Designing a minibinder against a Nocardia STAS domain

A lone aspartate sits at the edge of a largely hydrophobic, mostly helical patch on the target, a STAS domain-containing protein from an unclassified Nocardia. An 81-residue minibinder is modelled against this patch. All structures and changes in binding described here are computed predictions, and none is a measurement.

Target sequence: MQQRSHGANVVLAVEGEVDMSSAPVLNSALEQALRAHPPVLVVDMSKVEFFGSAGMSVLIAASDAQPNTLRVVPSYAVRRPIEVAALDQLLALFDTVEAALAAGGTPPIG

Starting binder: NEEEEEEKKKIKKYEKIMMNRLDEFEKELEDGDEDKEEKLKRFKKKFRKLIKKFKKSGGNAESRRAFLYLYIEVIFEFLNQ

Co-folded model of the target and the binder:
């Protein structure tokens, strides 16, 4: 996982598999990035090949802890479970990092 | 009291999203998975009881996340993952 600053915003790039063994690493990276209370934290998961319930729980907890901060750029492996669970109403999903950074301060409602 | 009202709004939102989705899952399973259908009905009853309890107590962020974690586990079980 690699973190980058983009002005006051943060971009966290995630690759490979997010399962029970790797989800704690994602959680620690999110907690670290969120400590500075960036206006936007983009989690780029466009290259994630597997995404399980442990990873989903980590994303939801981060979003719930700091509302309107977390923006997710999903791969298909990430997007599909989120949409099936109807949790795309709680997680702000974007097609690209650029779109996630350019979006206004208030995520879509609903 | 503003914090209590905000928690009520969040719980109501989560309840709506999760219950609607569980209702949809129940309909999607009609085609011959009776064990999963019965399990979903039991889970829906448990879920309604928990939500009623949290509404009575006012709820908090920790309780709200517990609902989400339980819901996530159930959804992934039905995704065959």
């Amino acid at each position: 996982m690699q973190q980058r600053s983009h002005g006051a915003n943060v971009v966290l790039a995630v690759e490979g598999e997010v399962d029970m063994s790797s989800a704690p690493v994602l959680n620690s990276a999110l907690e670290q990035a969120l400590r500075a209370h960036p206006p936007v934290l983009v989690v780029d998961m466009s290259k994630v090949e597997f995404f399980g319930s442990a990873g989903m729980s980590v994303l939801i907890a981060a979003s719930d802890a700091q509302p309107n901060t977390l923006r997710v750029v999903p791969s298909y492996a990430v997007r599909r479970p989120i949409e099936v669970a109807a949790l795309d109403q709680l997680l702000a999903l974007f097609d690209t990092v650029e779109a996630a950074l350019a979006a206004g301060g208030t995520p879509p409602i609903g | 009291n503003e914090e209590e009202e905000e928690e009520k709004k969040k719980i109501k939102k989560y309840e709506k999203i999760m219950m609607n989705r569980l209702d949809e899952f129940e309909k999607e399973l009609e085609d011959g998975d009776e064990d999963k259908e019965e399990k979903l009905k039991r889970f829906k009853k448990k879920f309604r009881k928990l939500i009623k309890k949290f509404k009575k107590s006012g709820g908090n962020a920790e309780s709200r996340r517990a609902f989400l974690y339980l819901y996530i586990e159930v959804i992934f079980e039905f995704l065959n993952q």

The binder lays helix 3 across the patch, from the target's aspartate, D64, to its P81, while helix 1 runs past target residues V84 to L90. Substitutions always refer to the binder. Each variant is built on and compared with the current lead, which at first is the starting design.

1. D31 lies in a binder loop and makes no lasting contact with the target. Does D31A matter? Result: it is predicted to be deleterious. The alanine also stays clear of the target, while binder R21 loses its packing on target A86. The effect may be indirect, perhaps through the shape of the loop.

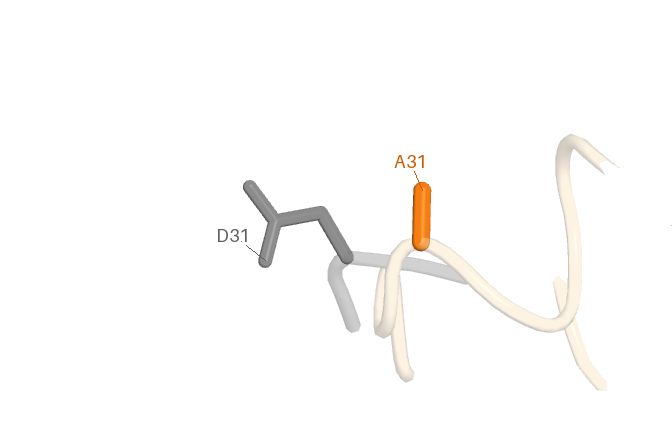
D31A, with no target residue near enough to draw; close-ups show the old side chain in gray, the new in orange and target residues in blue. The close-ups each come from a single predicted structure, whose polar contacts are dashed; the text follows the consensus of the predictions, so the two can differ.

2. F76, on helix 3, covers target G52, S53, M56 and P81. What happens with F76M? Result: the calculation disfavors it. Methionine keeps M56 and P81 but misses G52 and S53, and neighboring binder residues lose packing on target I60 and P81. A flat ring probably covers the exposed surface around the glycine better than a narrow, flexible chain.

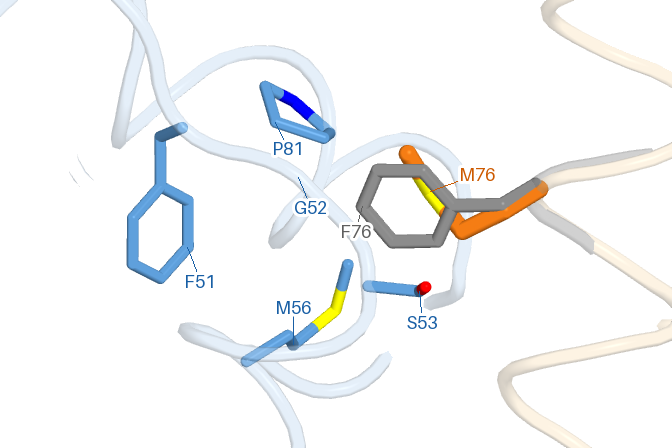
F76M with target F51, G52, S53, M56 and P81.

3. L68, also on helix 3, rests against target I60. How does its isomer fare in L68I? Result: the substitution is predicted to be neutral, and the current lead stays. Isoleucine still meets I60, although binder I72 no longer does. Either aliphatic shape seems acceptable here.

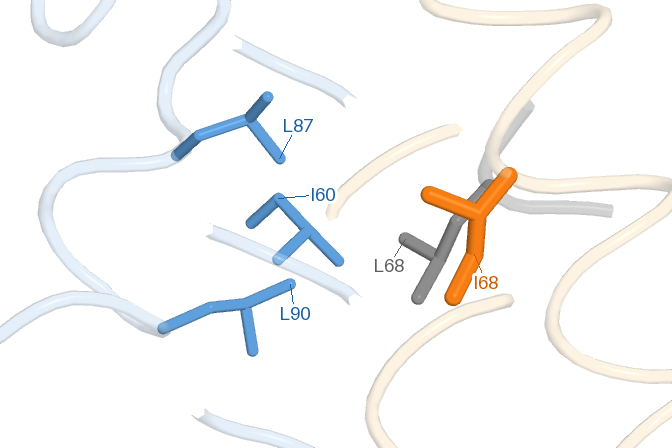
L68I with target I60, L87 and L90.

4. K10 on helix 1 grazes target P67, F76 covers the surface around target M56, and L79, in the loop after helix 3, contacts target P81 and V84. What does K10N+F76D+L79N do? Result: it is predicted to be deleterious. The pose shifts, and N10 hydrogen-bonds to target D64 while binder R65 loses its salt bridge there. N79 keeps only V84, and D76 has no stable contact. A carboxylate is probably ill suited to the ring's nonpolar seat, though its share of the loss is not isolated.

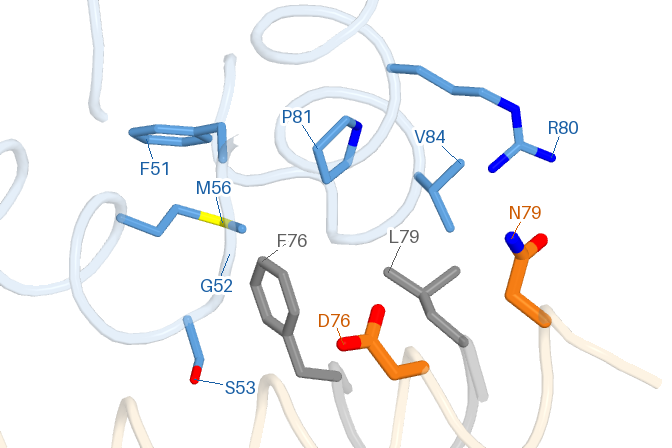
F76D and L79N with target G52, S53, M56, P81 and V84.

5. Q81, the binder's last residue, has no persistent partner on the target. What follows from Q81L? Result: it is favored by the calculation and becomes the current lead. Leucine settles against target P81 and V84, while binder L79 gives up P81 and binder E73 gains a hydrogen bond to target S53. The likely benefit is that a free polar end now helps bury hydrophobic surface.

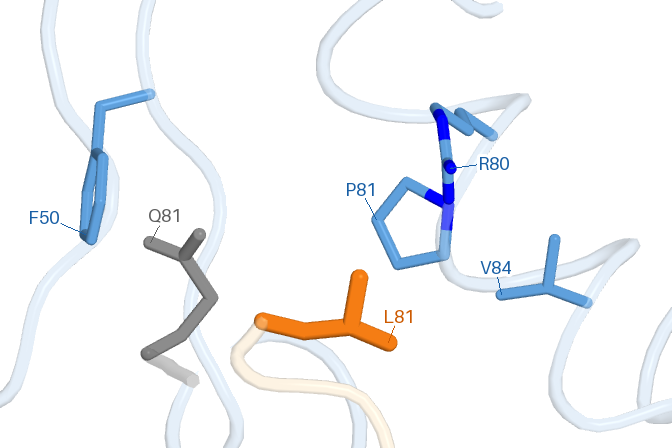
Q81L with target F50, R80, P81 and V84.

6. Y71 on helix 3 hydrogen-bonds to the backbone of target A85 and leans on L87. Binder L79 touches target V84, and L81 touches P81 and V84. How does Y71F+L79V+L81I compare? Result: it is predicted to be strongly deleterious. F71 holds no steady contact, V79 keeps V84, and I81 keeps only P81. Binder Y69 also leaves target A61. Phenylalanine lacks the hydroxyl that probably anchors the ring to the target backbone, but the branched residues in the tail may share the blame.

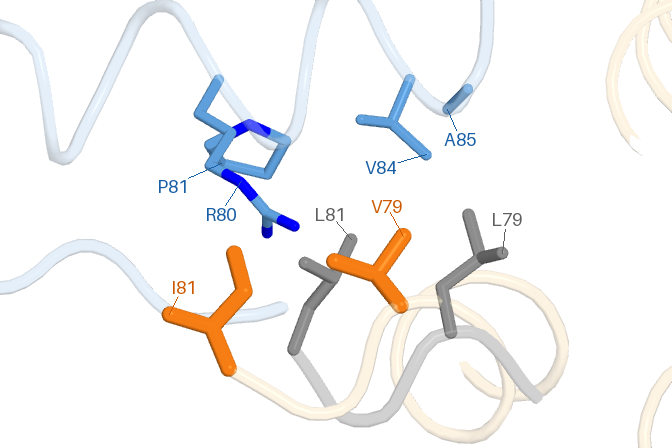
L81I and L79V with target R80, P81, V84 and A85.

7. On helix 1, Y14 hydrogen-bonds to target D64 and contacts L90, while R21 hydrogen-bonds to the backbone of target V84 and lies over A85 and A86. L68 meets target I60. What is the effect of Y14R+R21P+L68F? Result: the calculation strongly disfavors it. The complex cannot be modelled reliably, so no new contacts can be read. Proline is a plausible culprit, since it disrupts helices and cannot donate arginine's hydrogen bond, but it is not tested alone.

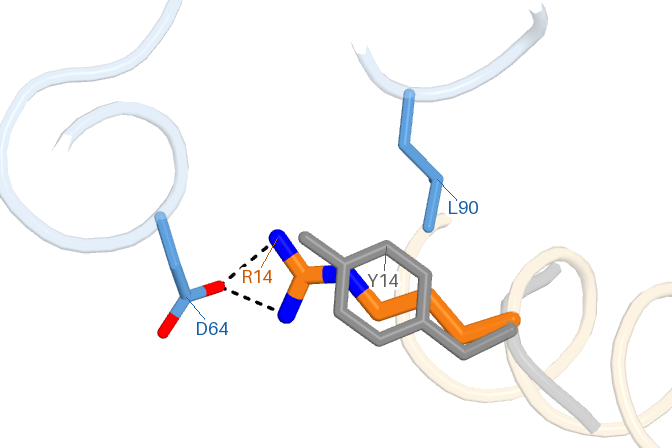
Y14R with target D64 and L90.

8. The current lead still has Y14 against target D64 and L90. What about Y14D alone? Result: it is predicted to be beneficial and is carried forward. Aspartate only brushes L90, and the hydrogen bond to D64 is gone. Binder R64 and I72 also lose packing on target D64 and S57, respectively. These contacts do not explain the gain, but the tyrosine appears dispensable.

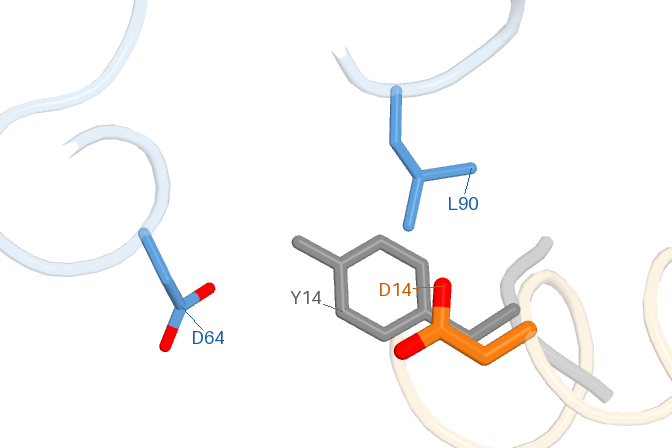
Y14D with target D64 and L90.

9. I17 on helix 1 nestles among target A86, Q89 and L90. On helix 3, R65 forms a salt bridge with target D64, and L68 spans I60 and L90. Where does I17P+R65E+L68E lead? Result: it is predicted to be strongly deleterious, and no dependable binding pose emerges. Each substitution could contribute: proline strains a helix, E65 would face a like charge, and E68 would bring a charge to a hydrophobic surface.

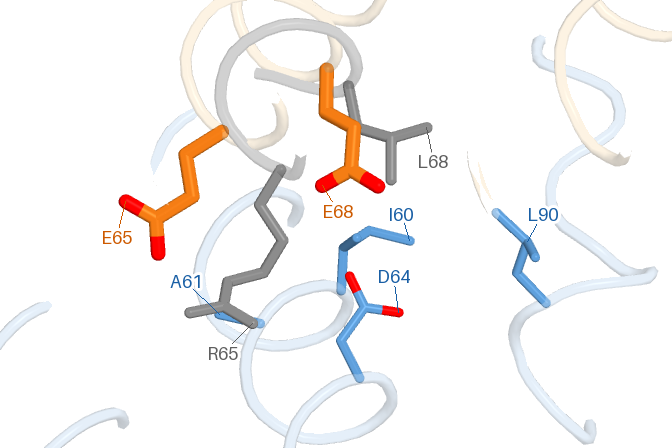
L68E and R65E with target I60, A61, D64 and L90.

10. F25 on helix 1 is now out of steady contact. On helix 3, E73 hydrogen-bonds to target S53 and I75 sits on A85. How does F25L+E73D+I75M fare? Result: the calculation favors it, and all three substitutions join the current lead. L25 stays off the target, the shorter D73 only grazes S53, and M75 keeps A85. Binder L81 gains packing on target V84. A better fit around V84 and A85 may be responsible, though no single substitution can take the credit.

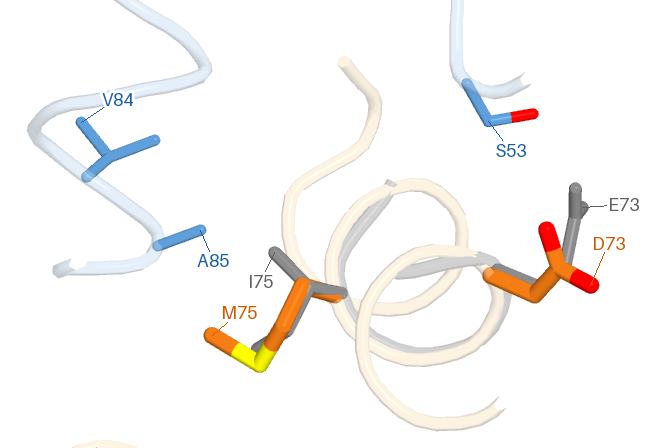
I75M and E73D with target S53, V84 and A85.

11. D35 and K39 lie on helix 2 without lasting target contacts, and L79 rests on target V84. What does D35E+K39E+L79A bring? Result: it is predicted to be beneficial and becomes the current lead. Neither glutamate engages the target, and A79 just skims target R80 and V84. Binder M75 now reaches V84, while I72 loses target I60. The smaller alanine may leave room for the methionine, although the helix 2 substitutions could also matter.

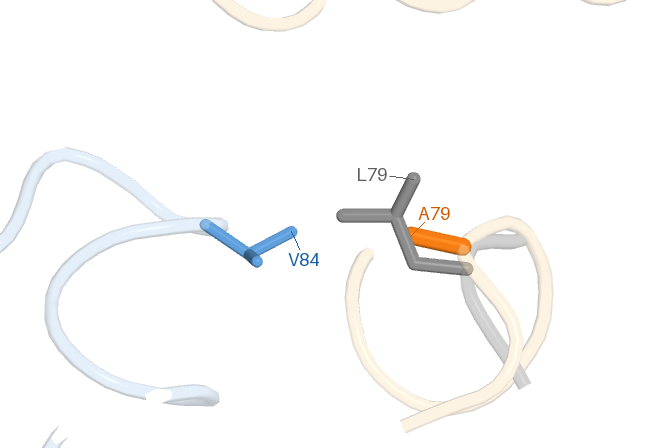
L79A with target V84.

12. L68 lies between target I60 and L90. What happens with L68Y? Result: it is strongly disfavored by the calculation. Tyrosine keeps both partners, and binder D14 and I72 even gain contacts, though R65 loses its packing on target D64. The ring may crowd its neighbors in this setting, but the contacts alone do not account for so large a loss.

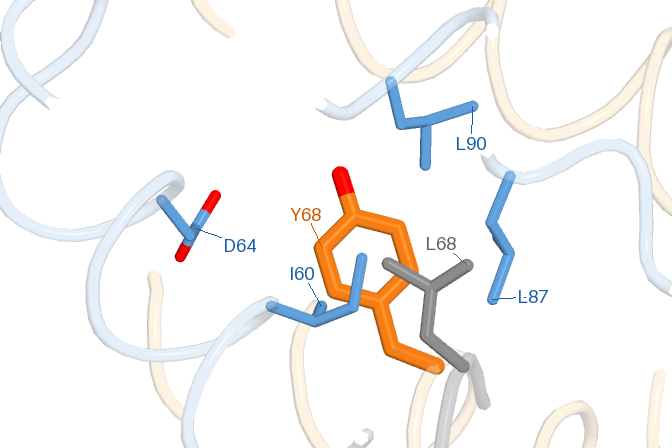
L68Y with target I60, D64, L87 and L90.

13. K10, E37 and L70, on helices 1, 2 and 3 respectively, have no steady hold on the target. Does K10R+E37A+L70A change the outcome? Result: it is predicted to be deleterious. R10 forms a salt bridge with target D64, and neither alanine engages the target. Despite some gains elsewhere, binder R65, L68 and I72 lose packing on target D64, L90 and L87, respectively. R10 may compete with R65, or A70 may weaken the binder's own packing.

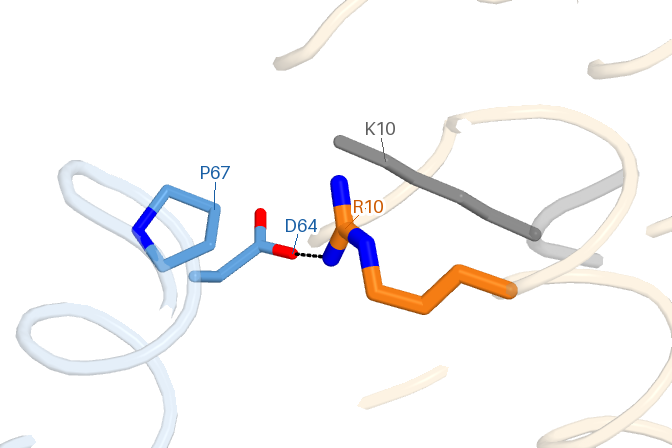
K10R with target D64 and P67.

14. E34 on helix 2 makes no stable target contact. What does reversing its charge with E34K do? Result: the predicted effect is neutral, so the current lead is kept. Lysine likewise stays away from the target, which probably explains the indifference.

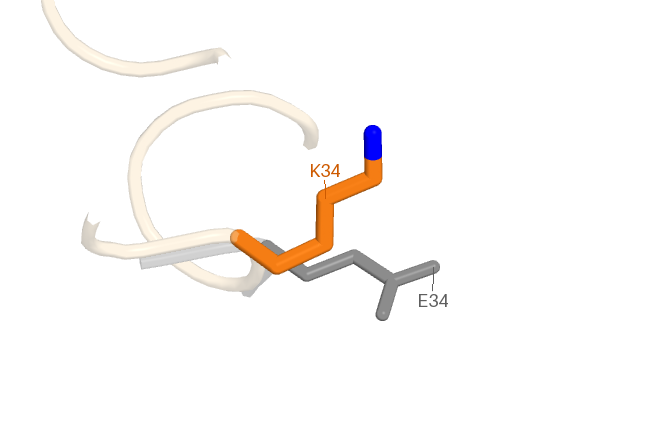
E34K, with no target residue near enough to draw.

15. M18 on helix 1 and E37 on helix 2 lack steady target contacts, while L68 meets target I60 and L90. How does M18L+E37A+L68Y compare? Result: it is predicted to be neutral and is not carried forward. Y68 keeps both partners, L18 lightly touches target L87, and A37 remains out of contact. Nearby packing is reshuffled, with gains and losses. Since L68Y alone is so costly, its companions appear to compensate, perhaps because L18 changes the space around the ring.

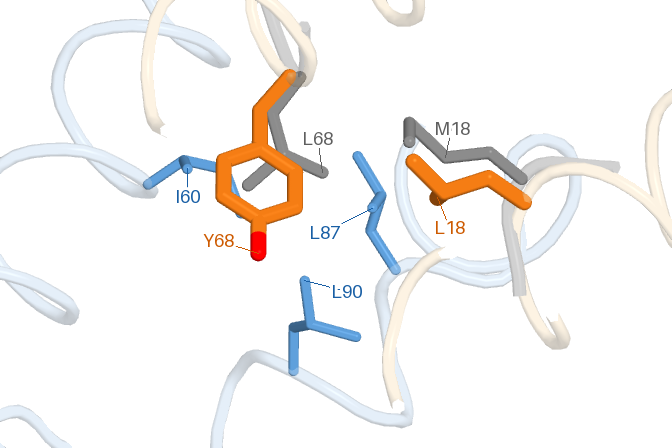
L68Y and M18L with target I60, L87 and L90.

16. Y69 on helix 3 lies against target S57. What follows from Y69K? Result: the calculation strongly disfavors it. Lysine hardly reaches S57, binder I17 loses target A86 and L90, and R65 loses packing on target D64. A new backbone hydrogen bond from binder N80 to target R80 does not make up the difference. The broad ring probably covers the small serine and steadies the pose in a way lysine cannot.

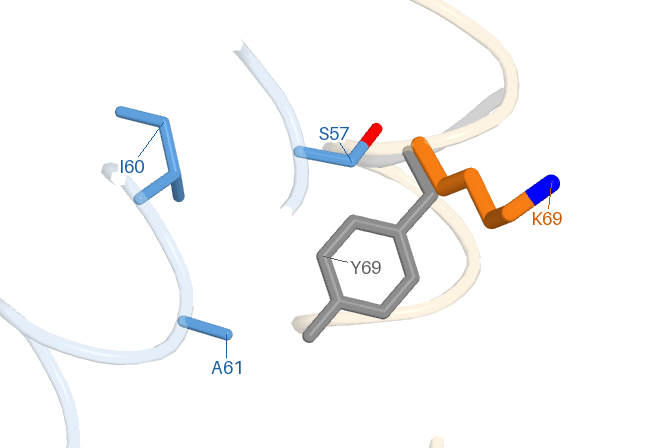
Y69K with target S57, I60 and A61.

17. K13 on helix 1 skims target Q89 and L90, D31 remains out of contact, and L68 meets target I60 and L90. What does K13R+D31A+L68Y do? Result: it is predicted to be strongly deleterious. R13 and A31 have no steady partners, and Y68 keeps only I60. Despite gains elsewhere, binder I17, R21 and R65 lose packing on target A86, A85 and D64, respectively. D31A and L68Y are each disfavored alone, so both may contribute, and the effect of K13R is unresolved.

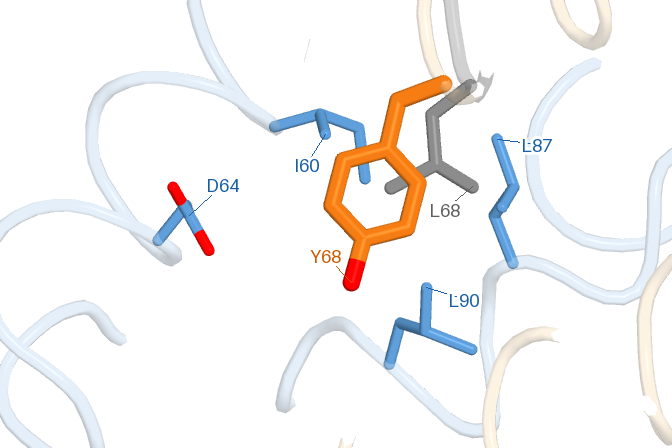
L68Y with target I60, D64, L87 and L90.

The best design overall is variant 11, which carries Y14D+F25L+D35E+K39E+E73D+I75M+L79A+Q81L. It is predicted to bind far better than the starting design, and its interface is modelled with confidence.

Final binder: NEEEEEEKKKIKKDEKIMMNRLDELEKELEDGDEEKEEELKRFKKKFRKLIKKFKKSGGNAESRRAFLYLYIDVMFEFANL

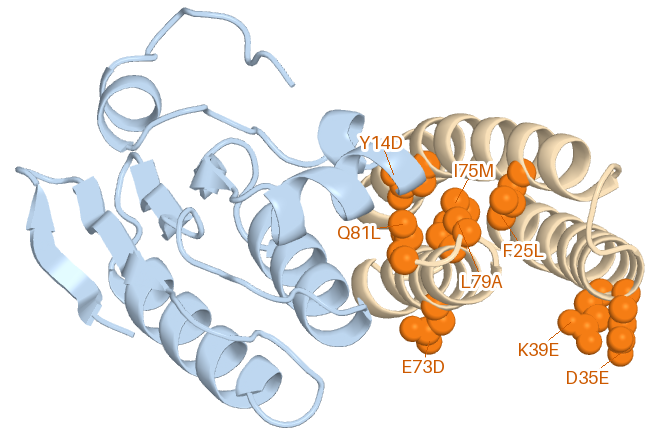
The final complex, with the target in pale blue, the binder in pale orange and the side chains that differ from the start as orange spheres.

For this target, the predictions favor a hydrophobic face on helix 3, extended by a hydrophobic tail. Binder position 76 prefers phenylalanine over target G52, S53, M56 and P81, and position 69 prefers tyrosine against target S57. Position 68 suits leucine or isoleucine beside target I60, and binder I72 covers target S53, M56 and L87. Leucine at position 81 is favored against target P81 and V84. Methionine at 75 and alanine at 79 accompany it, though each is supported only in combination.

Around this core, the best model keeps binder I17 against target A86, Q89 and L90. Binder R21 and Y71 hydrogen-bond to the backbone of target V84 and A85, respectively, and binder R64 and R65 form salt bridges with target D64. Further partners for that aspartate appear unnecessary, and binder position 14 does better with aspartate than with tyrosine.

The calculations argue against giving up the rings at binder positions 69 and 76, putting tyrosine at 68 without compensating changes, or replacing the loop's D31 with alanine. With less certainty, because the evidence comes from combined substitutions, they also disfavor prolines in helix 1, acids at 65, 68 or 76, and loss of the Y71 hydroxyl.